Point mutations in a nanobody designed against an enterococcal EIIB subunit

The target was the PTS transporter subunit EIIB from Enterococcus.

Target sequence: MDYAKLASDIILAVGKDNLIAAAHCATRLRLVLKDNTKVNQKALDENPNVKGTFKIDGQYQVIIGAGDVNFVYDELIKKLAFQSFQQTT

Starting nanobody, numbered sequentially rather than by an antibody scheme: QVQLVESGGGLVQAGDSLRLSCAASGLTSSTILLGWFRQAPGREREFVASINLRSGNIYGTDSVKGRFAISRDNAKNTMYLQMNSLKPEDTAVYYCAAFDPRRDEGGGFYWGQGTQVTVSS

All structures and outcomes described here were computed, and none has been tested experimentally.

1. The mutation D104T, in CDR3 of the starting nanobody, left predicted binding about the same. Asp104 had no stable contact with the target, and the neutral threonine only grazed the target's Arg30 as the nanobody settled into a different position. The starting design remained the current lead.

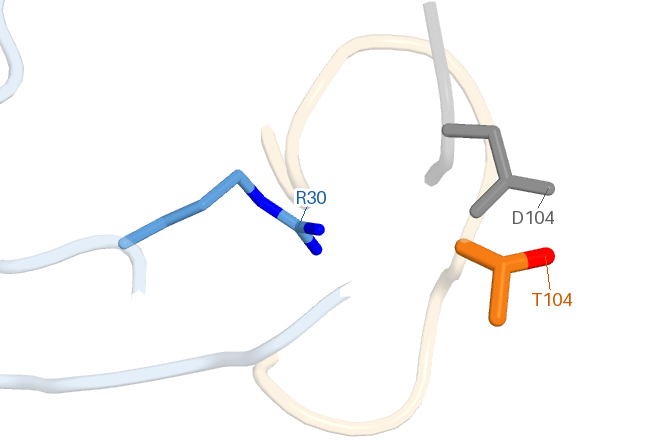
D104T near the target's Arg30, with the old side chain in gray, the new one in orange and target residues in blue. Dashes in these pictures mark polar contacts in a single prediction; some don't hold up in repeat predictions, and the text doesn't count them.

2. With G107S, also in CDR3, computed binding hardly moved. Serine preserved the glycine's backbone hydrogen bond to the target's Gln59 and added a hydrogen bond to Gln61. The extra bond may only have repaid the cost of shedding water from the polar groups, and the mutation was not kept.

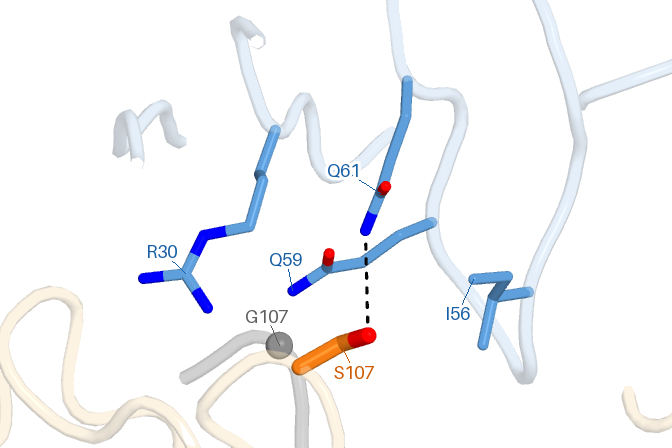
G107S with the target's Arg30, Ile56, Gln59 and Gln61.

3. The CDR2 mutant Y59M was predicted to bind about as well as the current lead. Methionine lay against the target's Ile20 and Lys34, as tyrosine had, although the binding position changed and the nanobody's Leu33 lost contact with the target's Ala21. A long, flexible hydrophobic chain could apparently stand in for the ring, but without benefit.

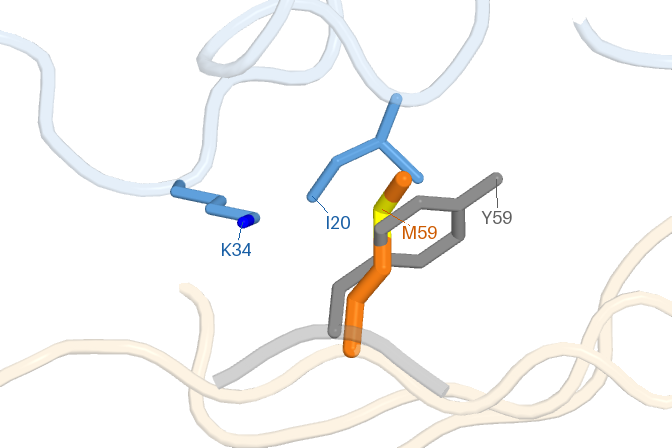
Y59M beside the target's Ile20 and Lys34.

4. P101E, in CDR3, was predicted to bind more weakly. Pro101 had rested against the target's Ala23 and Phe85, with a backbone hydrogen bond to Arg30, whereas the mutant could not be placed reliably on the target. Glutamate probably suited these nonpolar neighbours poorly, and losing the proline ring may also have loosened the loop.

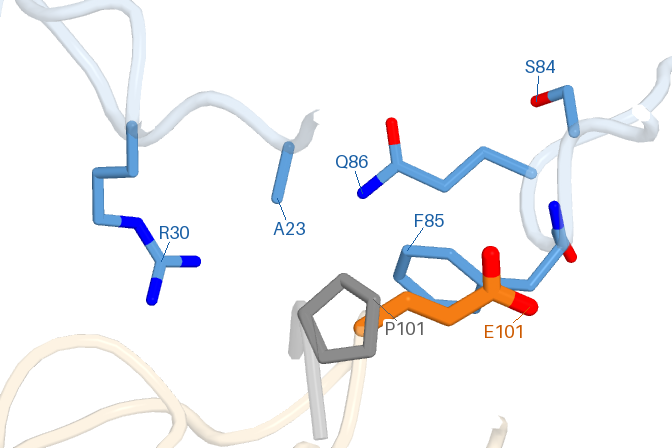
P101E laid onto the earlier design's pose, with the target's Ala23, Arg30, Ser84, Phe85 and Gln86.

5. Computed binding went down with F109Y. Phe109, in CDR3, had sat against the target's Val32 and the stretch of Asp57, Gly58 and Gln59, but the tyrosine mutant had no dependable binding position. As the two residues differ only by a hydroxyl, the site may have lacked either room or a hydrogen-bonding partner for it.

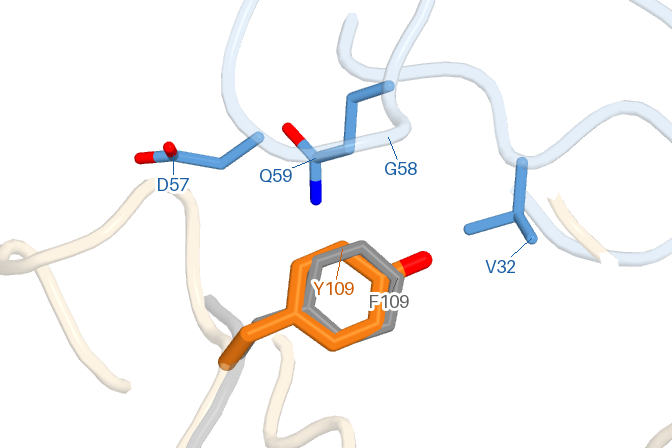
F109Y among the target's Val32, Asp57, Gly58 and Gln59.

6. R102S, in CDR3, made no appreciable difference to predicted binding. Arg102 had only brushed the target's Gln86, and serine made no lasting contact, while the nanobody moved on the target. The long, charged side chain therefore seemed dispensable, and the current lead was unchanged.

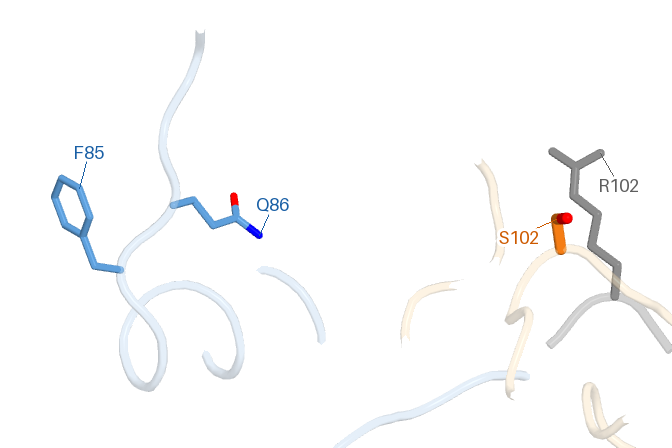
R102S near the target's Phe85 and Gln86.

7. The CDR3 mutant F99V was predicted to bind much more tightly and became the current lead. Phe99 had pressed against the target's Ala21 and Val32, whereas the smaller valine made only marginal contact with Ala23, and the nanobody repositioned. Framework Arg45 now lay against the target's Asp57 and formed a backbone-to-backbone hydrogen bond with Gly58, while framework Phe47 exchanged the target's Lys34 for Val32. The salt bridge from the nanobody's Asp62 to the target's Lys38 was lost, as was the hydrogen bond from Gly107 to the target's Gln59. The bulky ring had plausibly been holding the framework away from a better fit, so that removing it was worth more than the contacts given up.

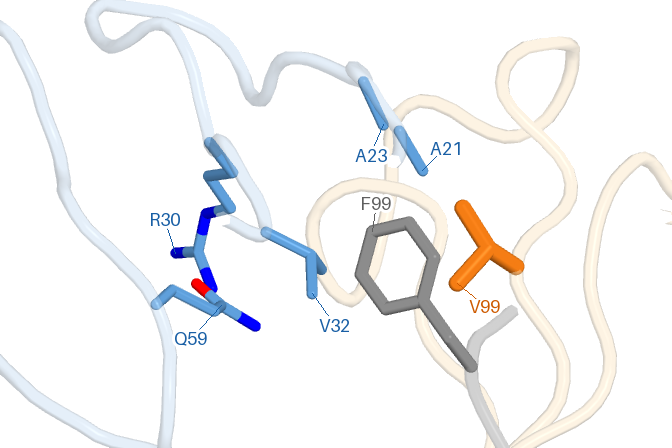
F99V with the target's Ala21, Ala23, Arg30, Val32 and Gln59.

8. Introducing G108L into the new lead lowered computed binding sharply. Gly108, in CDR3, had been in light contact with the target's Ala23 and His24, and the leucine mutant yielded no trustworthy arrangement of the complex. There may have been no space for so large a side chain, or the loop may have needed a backbone conformation that favors glycine.

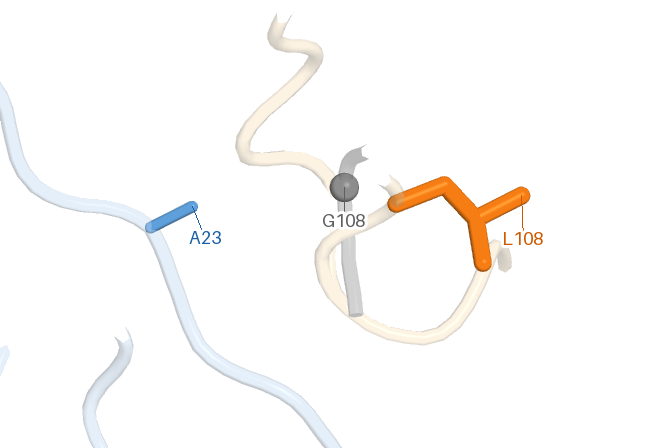
G108L next to the target's Ala23.

9. R103Y, in CDR3, was predicted to bind better and was carried forward alongside F99V. Although Arg103 had made a backbone hydrogen bond to the target's Arg30 in the starting design, it had no stable target contact in the current lead, and neither did the tyrosine. The contacts did not explain the gain, which may have arisen from a change in the loop's shape or charge.

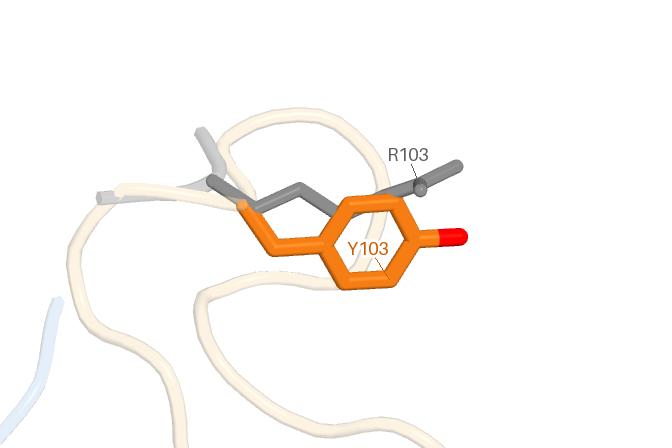
R103Y, with no target residue close enough to be drawn.

10. The CDR2 mutant Y59V was predicted to bind far worse than the current lead. Valine still met the target's Ile20 and Lys34, and the nanobody's Phe47 and Pro101 gained contacts with Lys34 and Ala23, respectively. However, the backbone hydrogen bond between framework Arg45 and the target's Gly58 disappeared. Since methionine had been tolerated in the starting design, the likely problem was that short, branched valine filled the site too poorly to hold the wider interface in place.

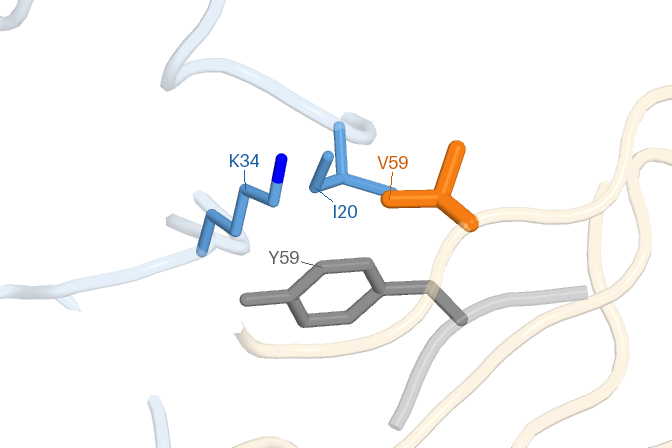
Y59V beside the target's Ile20 and Lys34.

11. F109L caused a large fall in computed binding. In the current lead, Phe109 of CDR3 lay against the target's Val32 and Gln59, but with leucine the position of the nanobody became uncertain. Together with the tyrosine mutant, this suggested that hydrophobicity alone was insufficient and that the site favored a flat, unsubstituted aromatic ring.

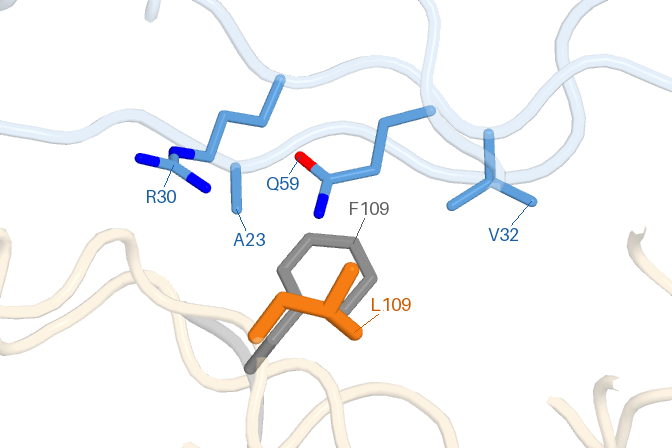
F109L among the target's Ala23, Arg30, Val32 and Gln59.

12. With L33E, in CDR1, the nanobody was predicted to bind much more weakly. Leu33 had made only slight contact with the target's Ile20 and Ala21, and glutamate sat more firmly against Ala21. That closer contact probably put a negative charge against a nonpolar surface, where little could compensate for its loss of water.

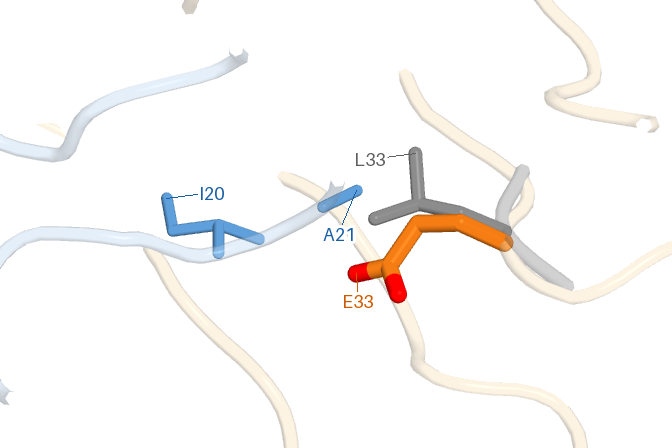
L33E facing the target's Ile20 and Ala21.

13. Computed binding was essentially unchanged by Y59F, which was not retained. Phenylalanine kept this CDR2 position's contacts with the target's Ile20 and Lys34, and the nanobody's Leu33 settled against Ala21. The tyrosine hydroxyl thus appeared unnecessary, and the results with methionine, valine and phenylalanine all fitted a need for a large, mostly nonpolar side chain.

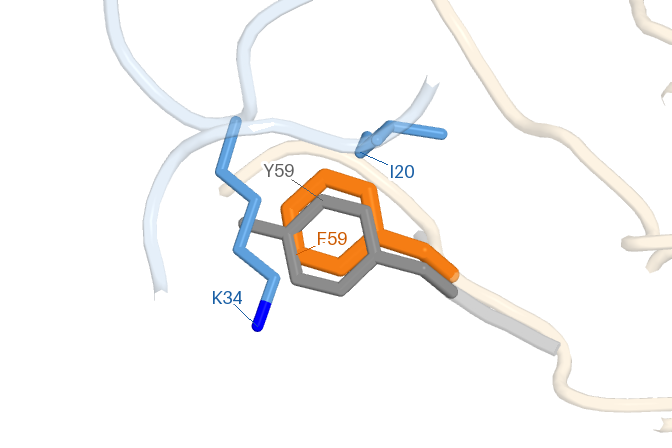
Y59F beside the target's Ile20 and Lys34.

14. The CDR1 mutant T31V was predicted to bind neither better nor worse. Threonine and the similarly shaped valine both lacked a persistent target contact, so replacing a hydroxyl with a methyl group probably had little to act on. The nanobody's Leu33 again drew against the target's Ala21, without evident benefit.

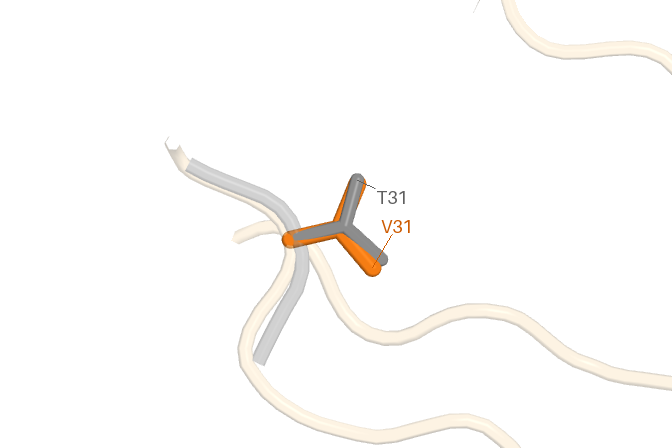
T31V, with no target residue near enough to be shown.

15. L53H, in CDR2, likewise left computed binding about level with the current lead, which stayed in place. Neither leucine nor the more polar histidine engaged the target consistently, suggesting that this position lay outside the working interface. The nanobody's Leu33 gained firmer contact with the target's Ile20 and Ala21, but this again brought no advantage.

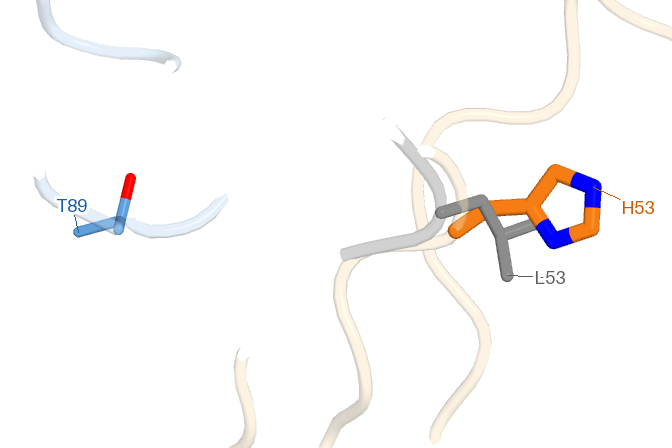
L53H with the target's Thr89.

16. When D104T was made in the lead carrying F99V and R103Y, computed binding went up, and the mutant became the current lead. Asp104 had no stable target contact, whereas threonine lay against the target's His24, a contact that its methyl group and lack of charge may have favored. The same mutation had been neutral in the starting design, where it only grazed Arg30. The intervening mutations had presumably positioned CDR3 so that the threonine found a useful partner.

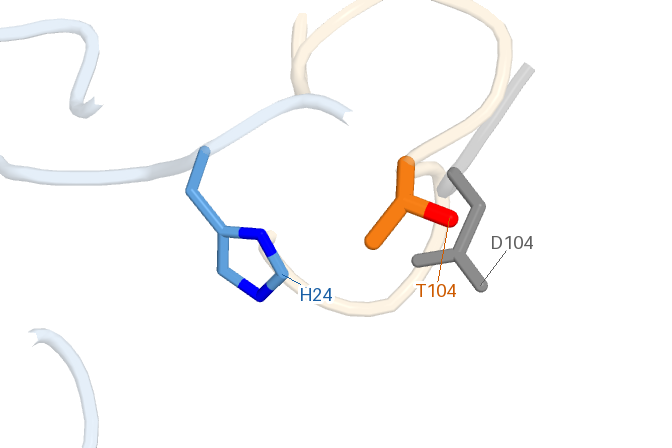
D104T beside the target's His24.

17. G108L, made this time in the lead that included D104T, was again predicted to bind far more weakly. Gly108 still skimmed the target's Ala23 and His24, and the leucine mutant again had no reliable binding position. The changes at positions 103 and 104 had apparently done nothing to relieve the constraint on this part of CDR3.

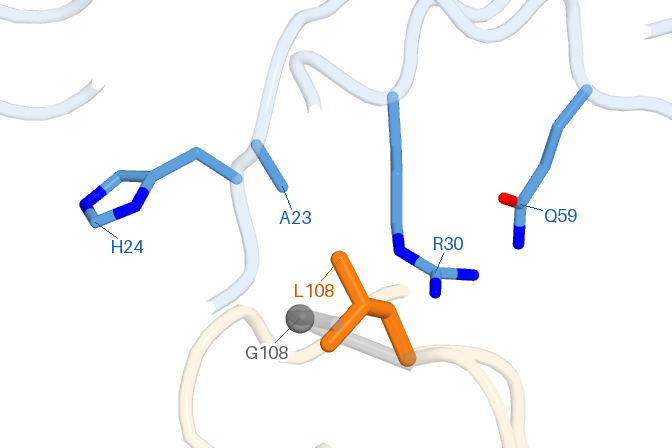
G108L with the target's Ala23, His24, Arg30 and Gln59.

The best design overall was mutant 16, which combined F99V, R103Y and D104T. It was predicted to bind much more tightly than the starting nanobody, and its interface was modelled with confidence.

Final sequence: QVQLVESGGGLVQAGDSLRLSCAASGLTSSTILLGWFRQAPGREREFVASINLRSGNIYGTDSVKGRFAISRDNAKNTMYLQMNSLKPEDTAVYYCAAVDPRYTEGGGFYWGQGTQVTVSS

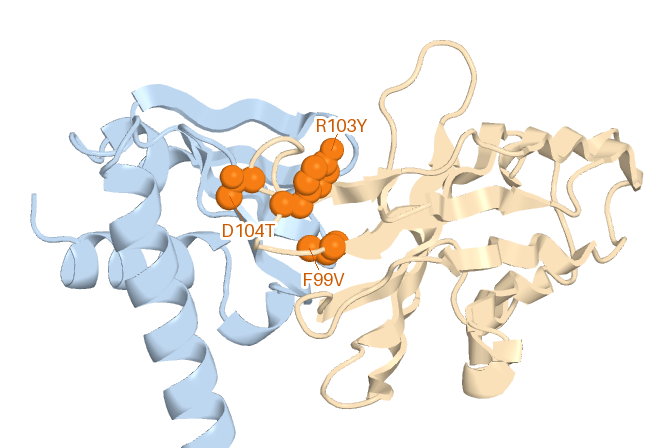
The final complex, with the target in pale blue, the nanobody in pale orange and the side chains that differ from the start as orange spheres.

The predictions favored a binder that covered the target's strand residues Ile20 and Val32 with large nonpolar side chains and fitted closely against the stretch from Asp57 to Gln59. The framework supplied much of this: Phe37 met the target's Val32 and Gly58, Phe47 met Ile20 and Val32, and Arg45 lay against Asp57 with a backbone hydrogen bond to Gly58, although none of these three was mutated. In the nanobody's loops, the favored residues were phenylalanine at 109 against Val32 and Gln59, a large side chain such as tyrosine or phenylalanine at 59 against Ile20 and Lys34, and threonine at 104 against His24. Proline was retained at 101, where it finally rested on the target's Tyr73, and tyrosine at 103 helped for reasons the contacts did not reveal.

Compact residues were preferred at two positions where bulk seemed to obstruct the fit: valine rather than phenylalanine at 99, and glycine rather than leucine at 108. The predictions also argued against glutamate at 33 or 101, valine at 59, and either tyrosine or leucine at 109. Added contacts alone did not ensure better computed binding, and the largest gain came from a smaller side chain that appeared to let the framework sit more closely on the target.